# Reading a minibinder's interface with DegU

The surface this binder covers on DegU, a bacterial transcriptional regulatory protein, is built mostly from two helical stretches and the loop leading into the second. It offers a patch of aliphatic and aromatic side chains, bordered by serines and charged groups. The binder, a 69-residue minibinder, meets it mainly with helices 1 and 4.

Target sequence: MIKVSIIEDHPDFRRGLAYLLSATDGFECIDMFISAEDAIENLSGKEDLVLLDINLPNLSGIDAIPIFKKKYPNLKIIMLTIFDDDDNIMKAILAGADGYLLKKTSPSKILTSLEEGMEGGSPMTASIAKKVITLFKNYIPNKSGNFSLTQRELEILNLLVEGLDNSSIAEKLFISIQTVRNHVRHIYEKLQVHSKSQAVVKAIREGLI

Starting binder sequence: SLHKYFRELFYFLDIIYENDIEEAEKKYKEKSGSLDEKMKKFIEEVIDVYFKDPLGVYLKFYEVRELEQ

Predicted complex (target, then binder):
């Protein structure tokens, strides 16, 4: 029996989702809350997980995550939201969310994802899971002898490897050629190289791209 | 168990959520003869709501309890 509380200010969605959970074998809806503040104070403590929206009055769902984790360390926090932008996904996962589902996911797939999440997974809509993998691959810092290239520097390095010159890179990225030159200079400094050829070879050999 | 009305509804909604409207219509035509009139009306209403506002479908789930009474 998966014990769920819902934190959602949209009344039709909240009521319908609560009924769906209560009508489905293996689920129990413990409580519903309209605000994160109310849920933080009044959660029963019986819940296995909460379904938490981002857009709530006053305290956002993302800002609530660390407060929930501090007060209820074993509680799983699964985001259920309309927001699929990289910034919201990143902030929620870094704040400690245990999963991230989109409201446009079919209702039966939402339920299946929660069941899989209780078996040790991280419930995520397929499109979100793909974004999370991509976002965290780009954020992993180099381990040792590291180069610490910024995302912009990695973009420019990739274009250098493709064979573009600085003017073509400037045109493609909609920035000035002088800005490209500054980025290329910083790339060479960080890679400890002195030429485009050396940068390209090092990028390939070290798996920077 | 999943409520009877939800089981029948989810069969069609899962096909629609994968953007296969023609398959959903085909499956509904094949299966509608075995559904009672209350169920057919309910499924058609939910599908109509889905195309206007997918989140509004959840209000229809809440209304399922009225079909039992």
């Amino acid at each position: 029996m998966i014990k769920v509380s819902i934190i959602e200010d949209h009344p039709d969605f909240r009521r319908g989702l609560a009924y769906l959970l209560s009508a489905t074998d293996g689920f129990e809806c413990i409580d519903m809350f309209i605000s994160a503040e109310d849920a933080i104070e009044n959660l029963s403590g019986k819940e296995d997980l909460v379904l938490l929206d981002i857009n709530l009055p006053n305290l956002s769902g993302i800002d609530a995550i660390p407060i929930f984790k501090k007060k209820y360390p074993n509680l799983k926090i699964i985001m259920l939201t309309i927001f699929d932008d990289d910034d919201n996904i990143m902030k929620a996962i870094l704040a400690g969310a245990d999963g991230y589902l989109l409201k446009k996911t079919s209702p039966s797939k939402i339920l299946t994802s929660l069941e899989e999440g209780m078996e040790g997974g991280s419930p995520m809509t397929a499109s979100i899971a793909k974004k999370v993998i991509t976002l965290f691959k780009n954020y992993i810092p180099n381990k040792s002898g590291n180069f610490s290239l910024t995302q912009r520097e990695l973009e420019i390095l990739n274009l250098l490897v493709e064979g573009l010159d600085n003017s073509s890179i400037a045109e493609k990225l909609f920035i000035s050629i002088q800005t490209v030159r500054n980025h290329v200079r910083h790339i060479y400094e960080k890679l400890q190289v002195h030429s485009k050829s050396q940068a390209v070879v090092k990028a390939i050999r070290e798996g920077l791209i | 168990s999943l409520h009877k009305y939800f089981r029948e509804l989810f069969y069609f909604l899962d096909i629609i959520y994968e953007n296969d409207i023609e398959e959903a219509e085909k499956k509904y035509k094949e299966k509608s003869g075995s559904l009672d009139e209350k169920m057919k009306k309910f499924i058609e209403e939910v599908i109509d709501v889905y195309f206007k506002d997918p989140l509004g479908v959840y209000l229809k789930f809440y209304e399922v309890r009225e079909l039992e009474q």

At the outset, binder helix 1 reaches from target Y19, L20 and A23 across to the stretch from K104 to K109, while helix 4 lies along the target helix running from D12 to L20. Every structure and every change in binding here is a computed prediction, unconfirmed by measurement. Each mutant is made from, and compared with, the best design so far, which we call the template.

## 1. Y17L

Binder Y17, in helix 1, rests against target K104, T105, S106 and P107. Is it true that Y17L would leave binding unaffected?

No, binding is predicted to drop, and the template stays. The mutant cannot be placed reliably on the target, but leucine probably covers this stretch less well than a broad tyrosine ring.

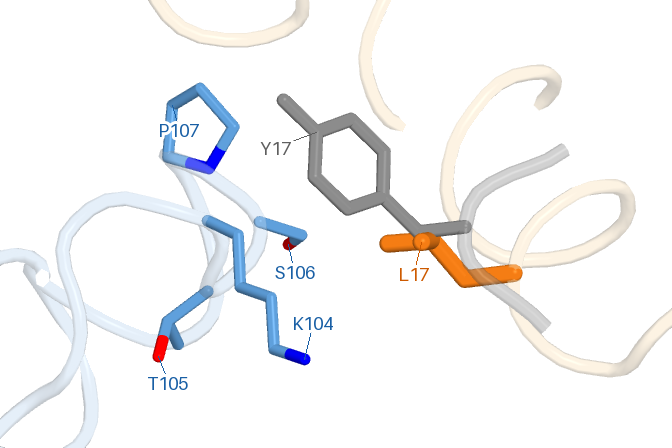
Y17L, with the old side chain in gray, the new one in orange, and target K104, T105, S106 and P107 in blue. Throughout, dashed lines are the polar contacts of just the one model drawn; the text goes by what most predictions agree on, which may be fewer bonds.

## 2. D14S

Binder D14, in helix 1, hydrogen-bonds to target S106 and S108. May I ask whether D14S is bad news for binding?

Yes, the prediction is very bad news, and we keep aspartate. No dependable binding geometry emerges. Serine can form hydrogen bonds too, but may lack the reach and charge that suit these target hydroxyls.

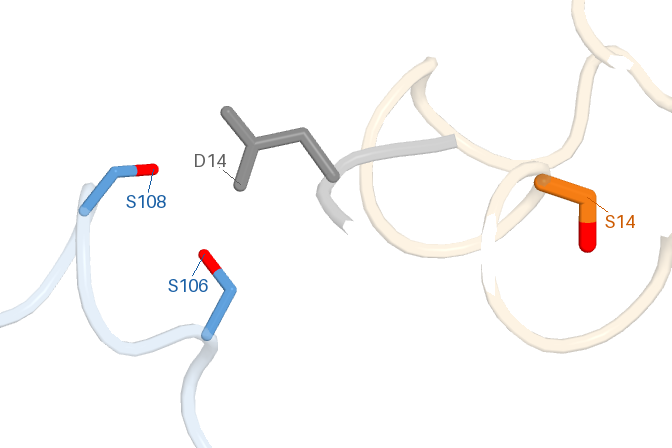
D14S overlaid on the template's pose, with target S106 and S108.

## 3. Y17N

Return to binder Y17, lying along target K104 through P107. Does Y17N confer improved recognition of the target?

No, predicted recognition worsens, so tyrosine stays. The new contacts are uncertain. Since polar asparagine and nonpolar leucine both fall short, the size and flat face of the ring seem to matter.

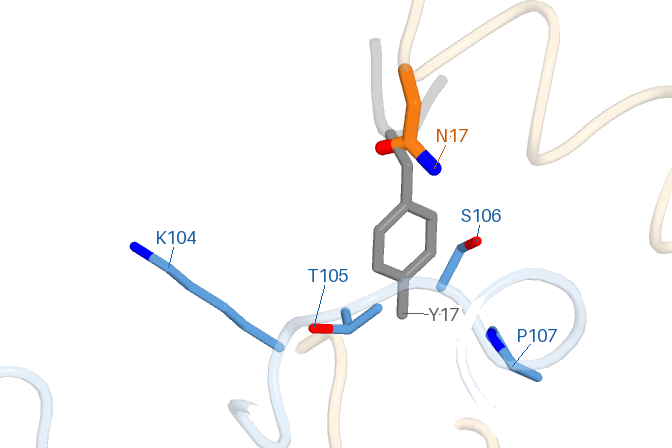
Y17N beside target K104, T105, S106 and P107.

## 4. L2T

Binder L2, in the opening loop, only grazes target A23, T24 and D25. Does L2T make this a weaker binder?

No, computed binding is essentially unchanged, and the template stands. Threonine still brushes target A23 and D25, which suggests that leucine contributes little at this edge.

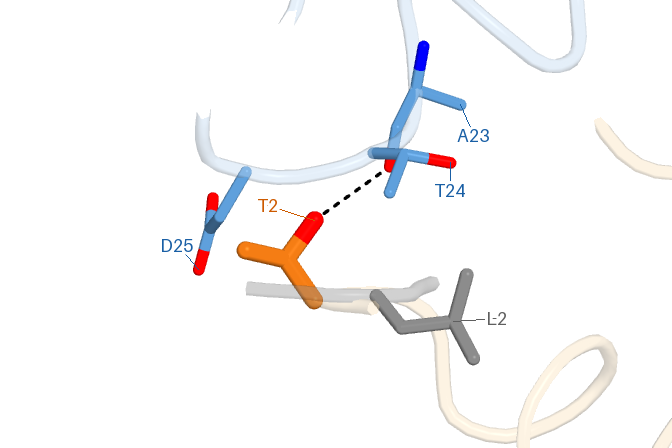
L2T near target A23, T24 and D25.

## 5. L55H

Binder L55, in helix 4, sits against target F13 and K103. Does L55H make the association less stable?

Yes, the modelled association is less stable, and leucine is retained. Where the mutant would sit is unclear. An aromatic ring and a lysine's hydrocarbon stem plausibly prefer leucine to the more polar histidine.

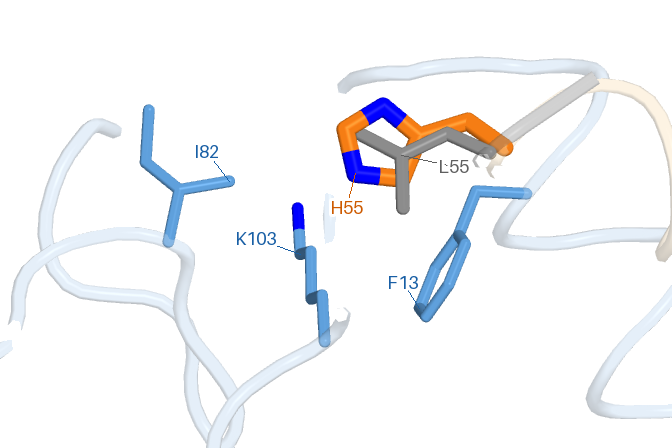
L55H with target F13, I82 and K103.

## 6. Y58Q

Binder Y58, in helix 4, nestles among target F13, G16, L17 and P107. After Y58Q, does binding go down?

Yes, predicted binding falls steeply, and the template holds. No convincing complex forms in the calculation. Glycine leaves a hollow on a helix surface, and a ring probably fills the one at target G16 far better than slender, polar glutamine.

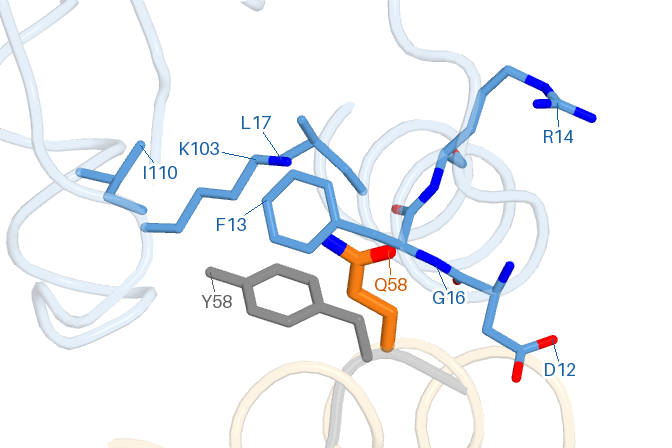
Y58Q overlaid on the template's pose, with target residues including F13, G16 and L17.

## 7. Y62Q

One turn along helix 4, binder Y62 leans on target R15. Is it true that Y62Q would leave binding unaffected?

No, binding is expected to drop sharply, so we keep tyrosine. The mutant's placement is unresolved. Tyrosine offers a wide face for neighbors such as arginine to lie against, which glutamine presumably cannot supply.

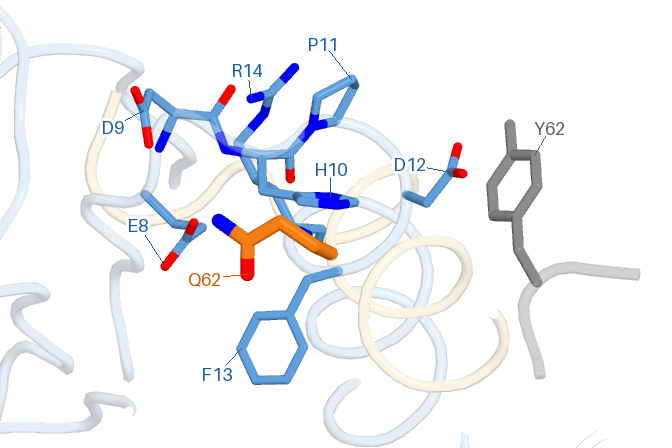
Y62Q superposed on the template's pose, with target residues E8 through R14.

## 8. F61H

Binder F61, in helix 4, contacts target L20 and P107. Would you say F61H is bad news for binding?

Yes, very bad news by the prediction, and the mutation is set aside. There is no trustworthy arrangement to inspect, but histidine is likely too polar for a seat between leucine and proline.

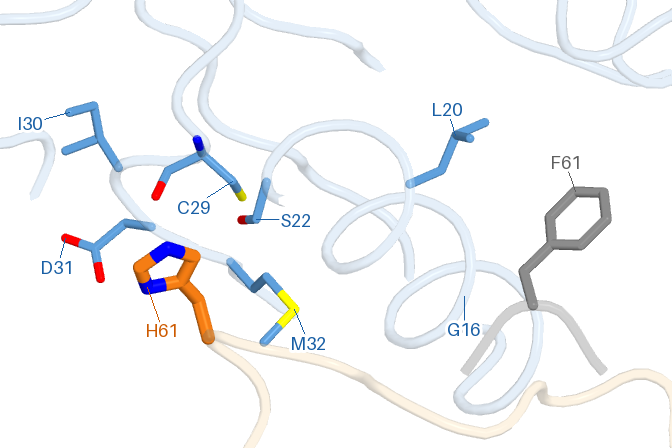
F61H overlaid on the template's pose, with target residues including G16 and L20.

## 9. L2F

Consider binder L2 again, in light contact with target A23, T24 and D25. Does L2F improve recognition?

No, computed recognition worsens greatly, and the template is unchanged. The mutant finds no well-defined position, and the faint original contacts do not explain so large a loss. Since threonine is tolerated, the ring may simply be too bulky.

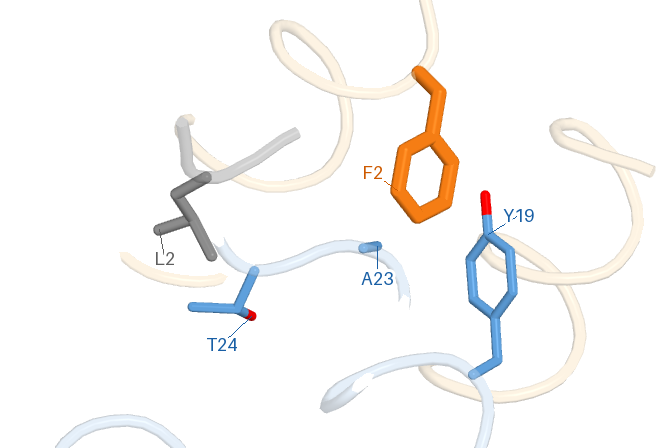
L2F superposed on the template's pose, with target Y19, A23 and T24.

## 10. D14L

Binder D14 offers its carboxylate to target S106 and S108. Does D14L make this a weaker binder?

Yes, a much weaker one in the prediction, so aspartate remains. The bound geometry is uncertain. Leucine has a similar branched shape, but its side chain cannot hydrogen-bond, which points to the carboxylate's chemistry as the useful feature.

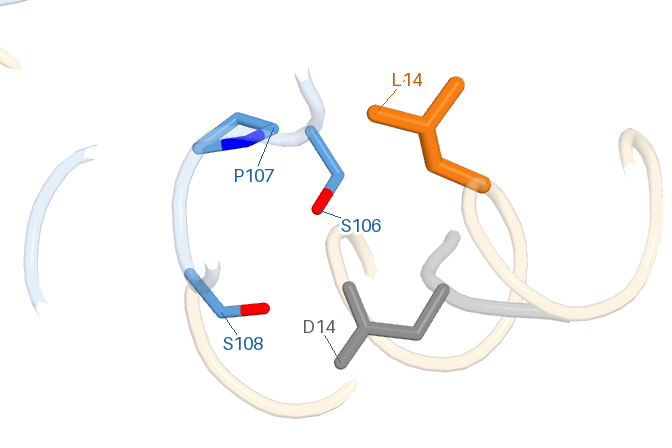
D14L overlaid on the template's pose, with target S106, P107 and S108.

## 11. V64L

Binder V64, late in helix 4, touches target Y19. Does V64L make the association less stable?

No, predicted stability is about the same, and the template keeps valine. Leucine also meets target Y19, so either aliphatic side chain appears to serve.

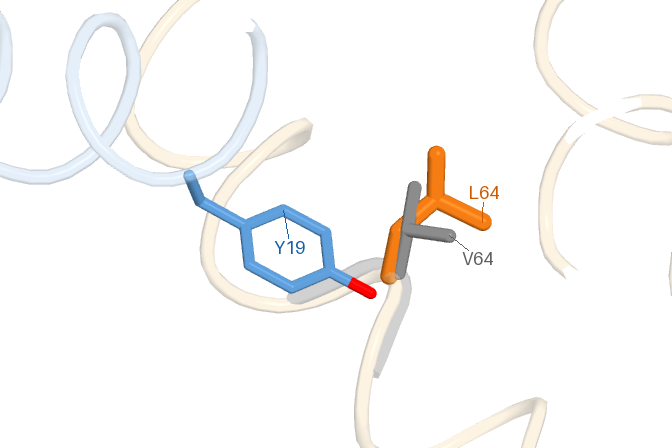
V64L beside target Y19.

## 12. F61Y

Binder F61 bridges target L20 and P107, and F61Y adds a hydroxyl to its ring. Does binding go down afterward?

No, computed binding stays about level, and phenylalanine stays too. Tyrosine keeps target L20 but loses P107. Binder F10 gains target L111, binder E18 meets S106, and binder D14 trades its bond to S106 for one to the S108 backbone. Binder Y17 and Y58 lose target T105 and P107, respectively. These shifts may roughly cancel.

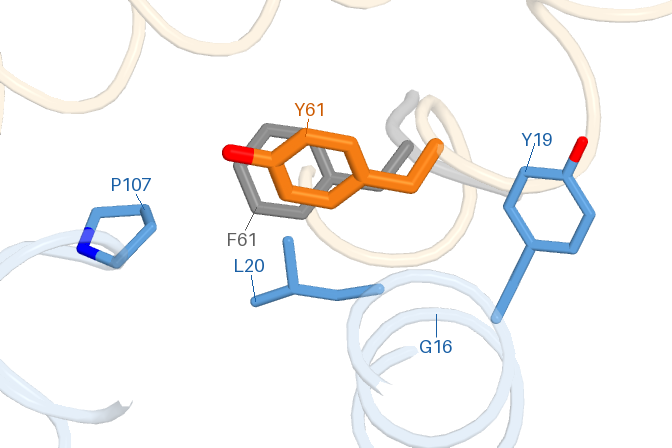
F61Y with target G16, Y19, L20 and P107.

## 13. E8Q

Binder E8, in helix 1, has no lasting contact with the target. Is it true that E8Q would leave binding unaffected?

No, binding is predicted to rise, and this mutant becomes the template. Glutamine makes no persistent contact either. Binder L13 now meets target P107, while binder F10 loses P107 and binder V64 loses target Y19. Removing a negative charge may help indirectly, but the contacts do not explain the gain.

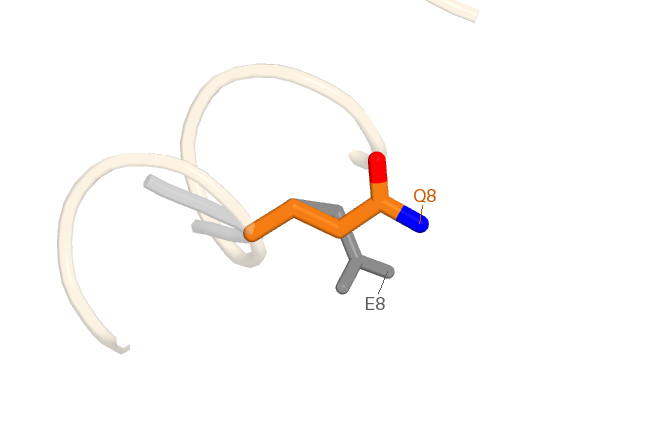
E8Q, with no target residue close enough to be drawn.

## 14. F10L

In the new template, binder F10 in helix 1 presses against target L20 and L111. May I ask whether F10L is bad news for binding?

No, the prediction is very good news, and F10L joins E8Q in the template. Leucine only skims target L20, P107 and S108. Binder L55 gains target H10, binder D14 loses its bond to S108, and binder D53 approaches the like-charged target D12. These contacts hardly account for so large a gain; perhaps a smaller side chain lets the helices settle more comfortably.

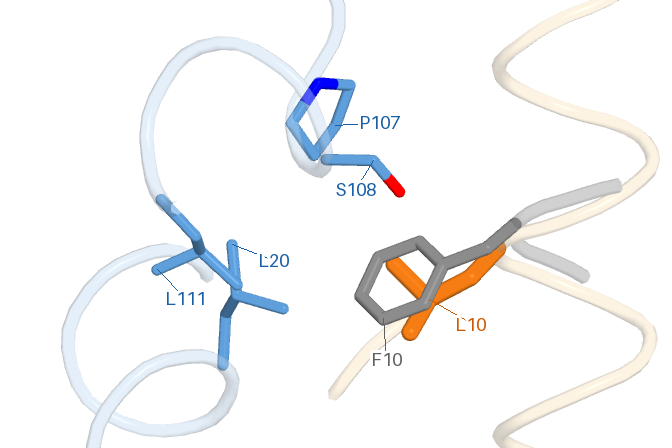
F10L with target L20, P107, S108 and L111.

## 15. D14K

Binder D14 now hydrogen-bonds to target S106. Does D14K confer improved recognition?

No, modelled recognition is far worse, and aspartate is kept. No reliable placement emerges. Lysine is long, positive and unable to accept hydrogen bonds at its charged tip, so this result, like those for serine and leucine, suggests a preference for a carboxylate.

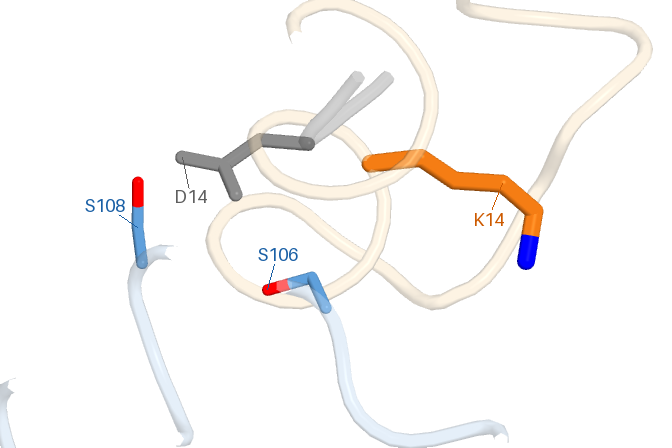
D14K superposed on the template's pose, with target S106 and S108.

## 16. R65L

Binder R65, in helix 4, lies against target Y19. Does R65L make this a weaker binder?

Yes, it is predicted to be far weaker, and arginine stays. The new contacts cannot be read with confidence. Arginine's length and flat, cationic end may suit the aromatic ring in a way leucine cannot match.

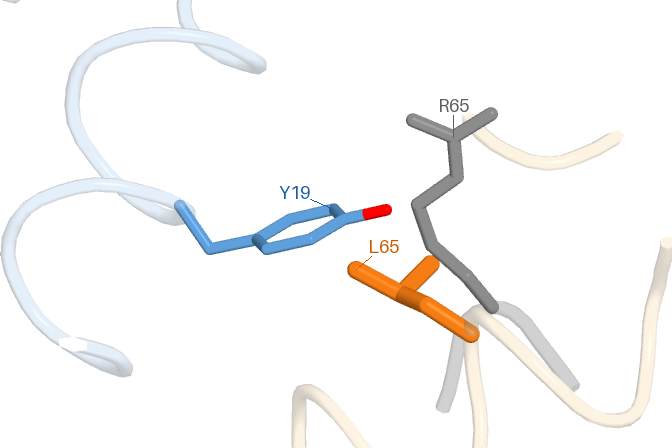
R65L overlaid on the template's pose, with target Y19.

## 17. Y62H

In the present template, binder Y62 rests on target Y19. Does Y62H make the association less stable?

Yes, the computed association is much less stable, so the template stands. Histidine makes only glancing contact with target R15, G16 and Y19. Binder L10, D14 and F61 gain contacts with target L20, S108 and G16, respectively, and binder D53 leaves target D12. However, binder E18 loses its salt bridge to target K109, and binder L55 loses target H10. Like glutamine, histidine probably offers too little surface to replace tyrosine.

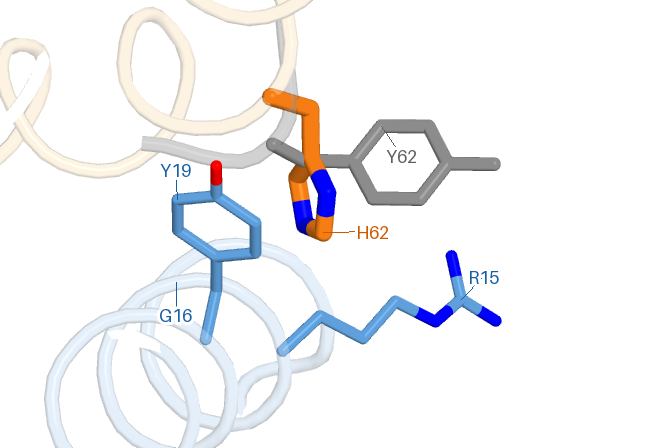
Y62H with target R15, G16 and Y19.

## 18. F61I

Binder F61 still spans target L20 and P107. After F61I, does binding go down?

No, predicted binding goes up instead, and the mutation is carried forward. Isoleucine keeps both partners and adds target G16. Binder H3 gains target A23, binder L10 settles onto L20, and binder D14 switches from S106 to S108. Binder L13 loses target P107, and binder E18 loses its salt bridge to K109. With tyrosine tolerated and histidine disfavored, this position seems to need hydrophobic surface, and a compact branched shape may fit best.

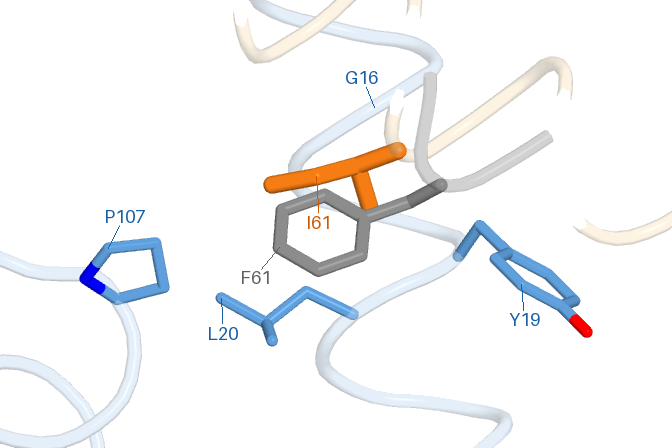
F61I with target G16, Y19, L20 and P107.

## What DegU wants from a binder

The best design of the series is E8Q/F10L/F61I. Its predicted binding is far better than that of the start, and its interface is modelled with confidence.

Final binder sequence: SLHKYFRQLLYFLDIIYENDIEEAEKKYKEKSGSLDEKMKKFIEEVIDVYFKDPLGVYLKIYEVRELEQ

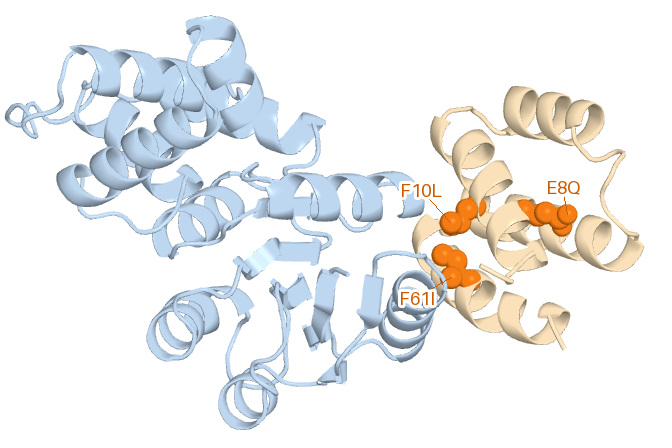
The whole final complex, with the target in pale blue, the binder in pale orange, and the E8Q/F10L/F61I side chains as orange spheres.

Around target L20, the predictions favor medium-sized aliphatic side chains: leucine at binder position 10 and isoleucine at 61, each ahead of phenylalanine. They favor tyrosine at binder 17 along target T105 to P107, at 58 over F13, G16 and L17, and at 62 near R15 and Y19. They also favor binder L55 against target F13 and K103, binder R65 against Y19, and binder D14 within reach of S106 or S108.

Away from the interface, glutamine is preferred to glutamate at binder 8, for unclear reasons. Binder 64 accepts valine or leucine, and binder 2 leucine or threonine. Binder H3, F6 and L59 also touch the target, but no mutant tests them.

The predictions argue against shrinking the interface tyrosines, removing the carboxylate at binder 14, putting histidine at 55 or 61, exchanging arginine for leucine at 65, and placing a bulky ring at 2.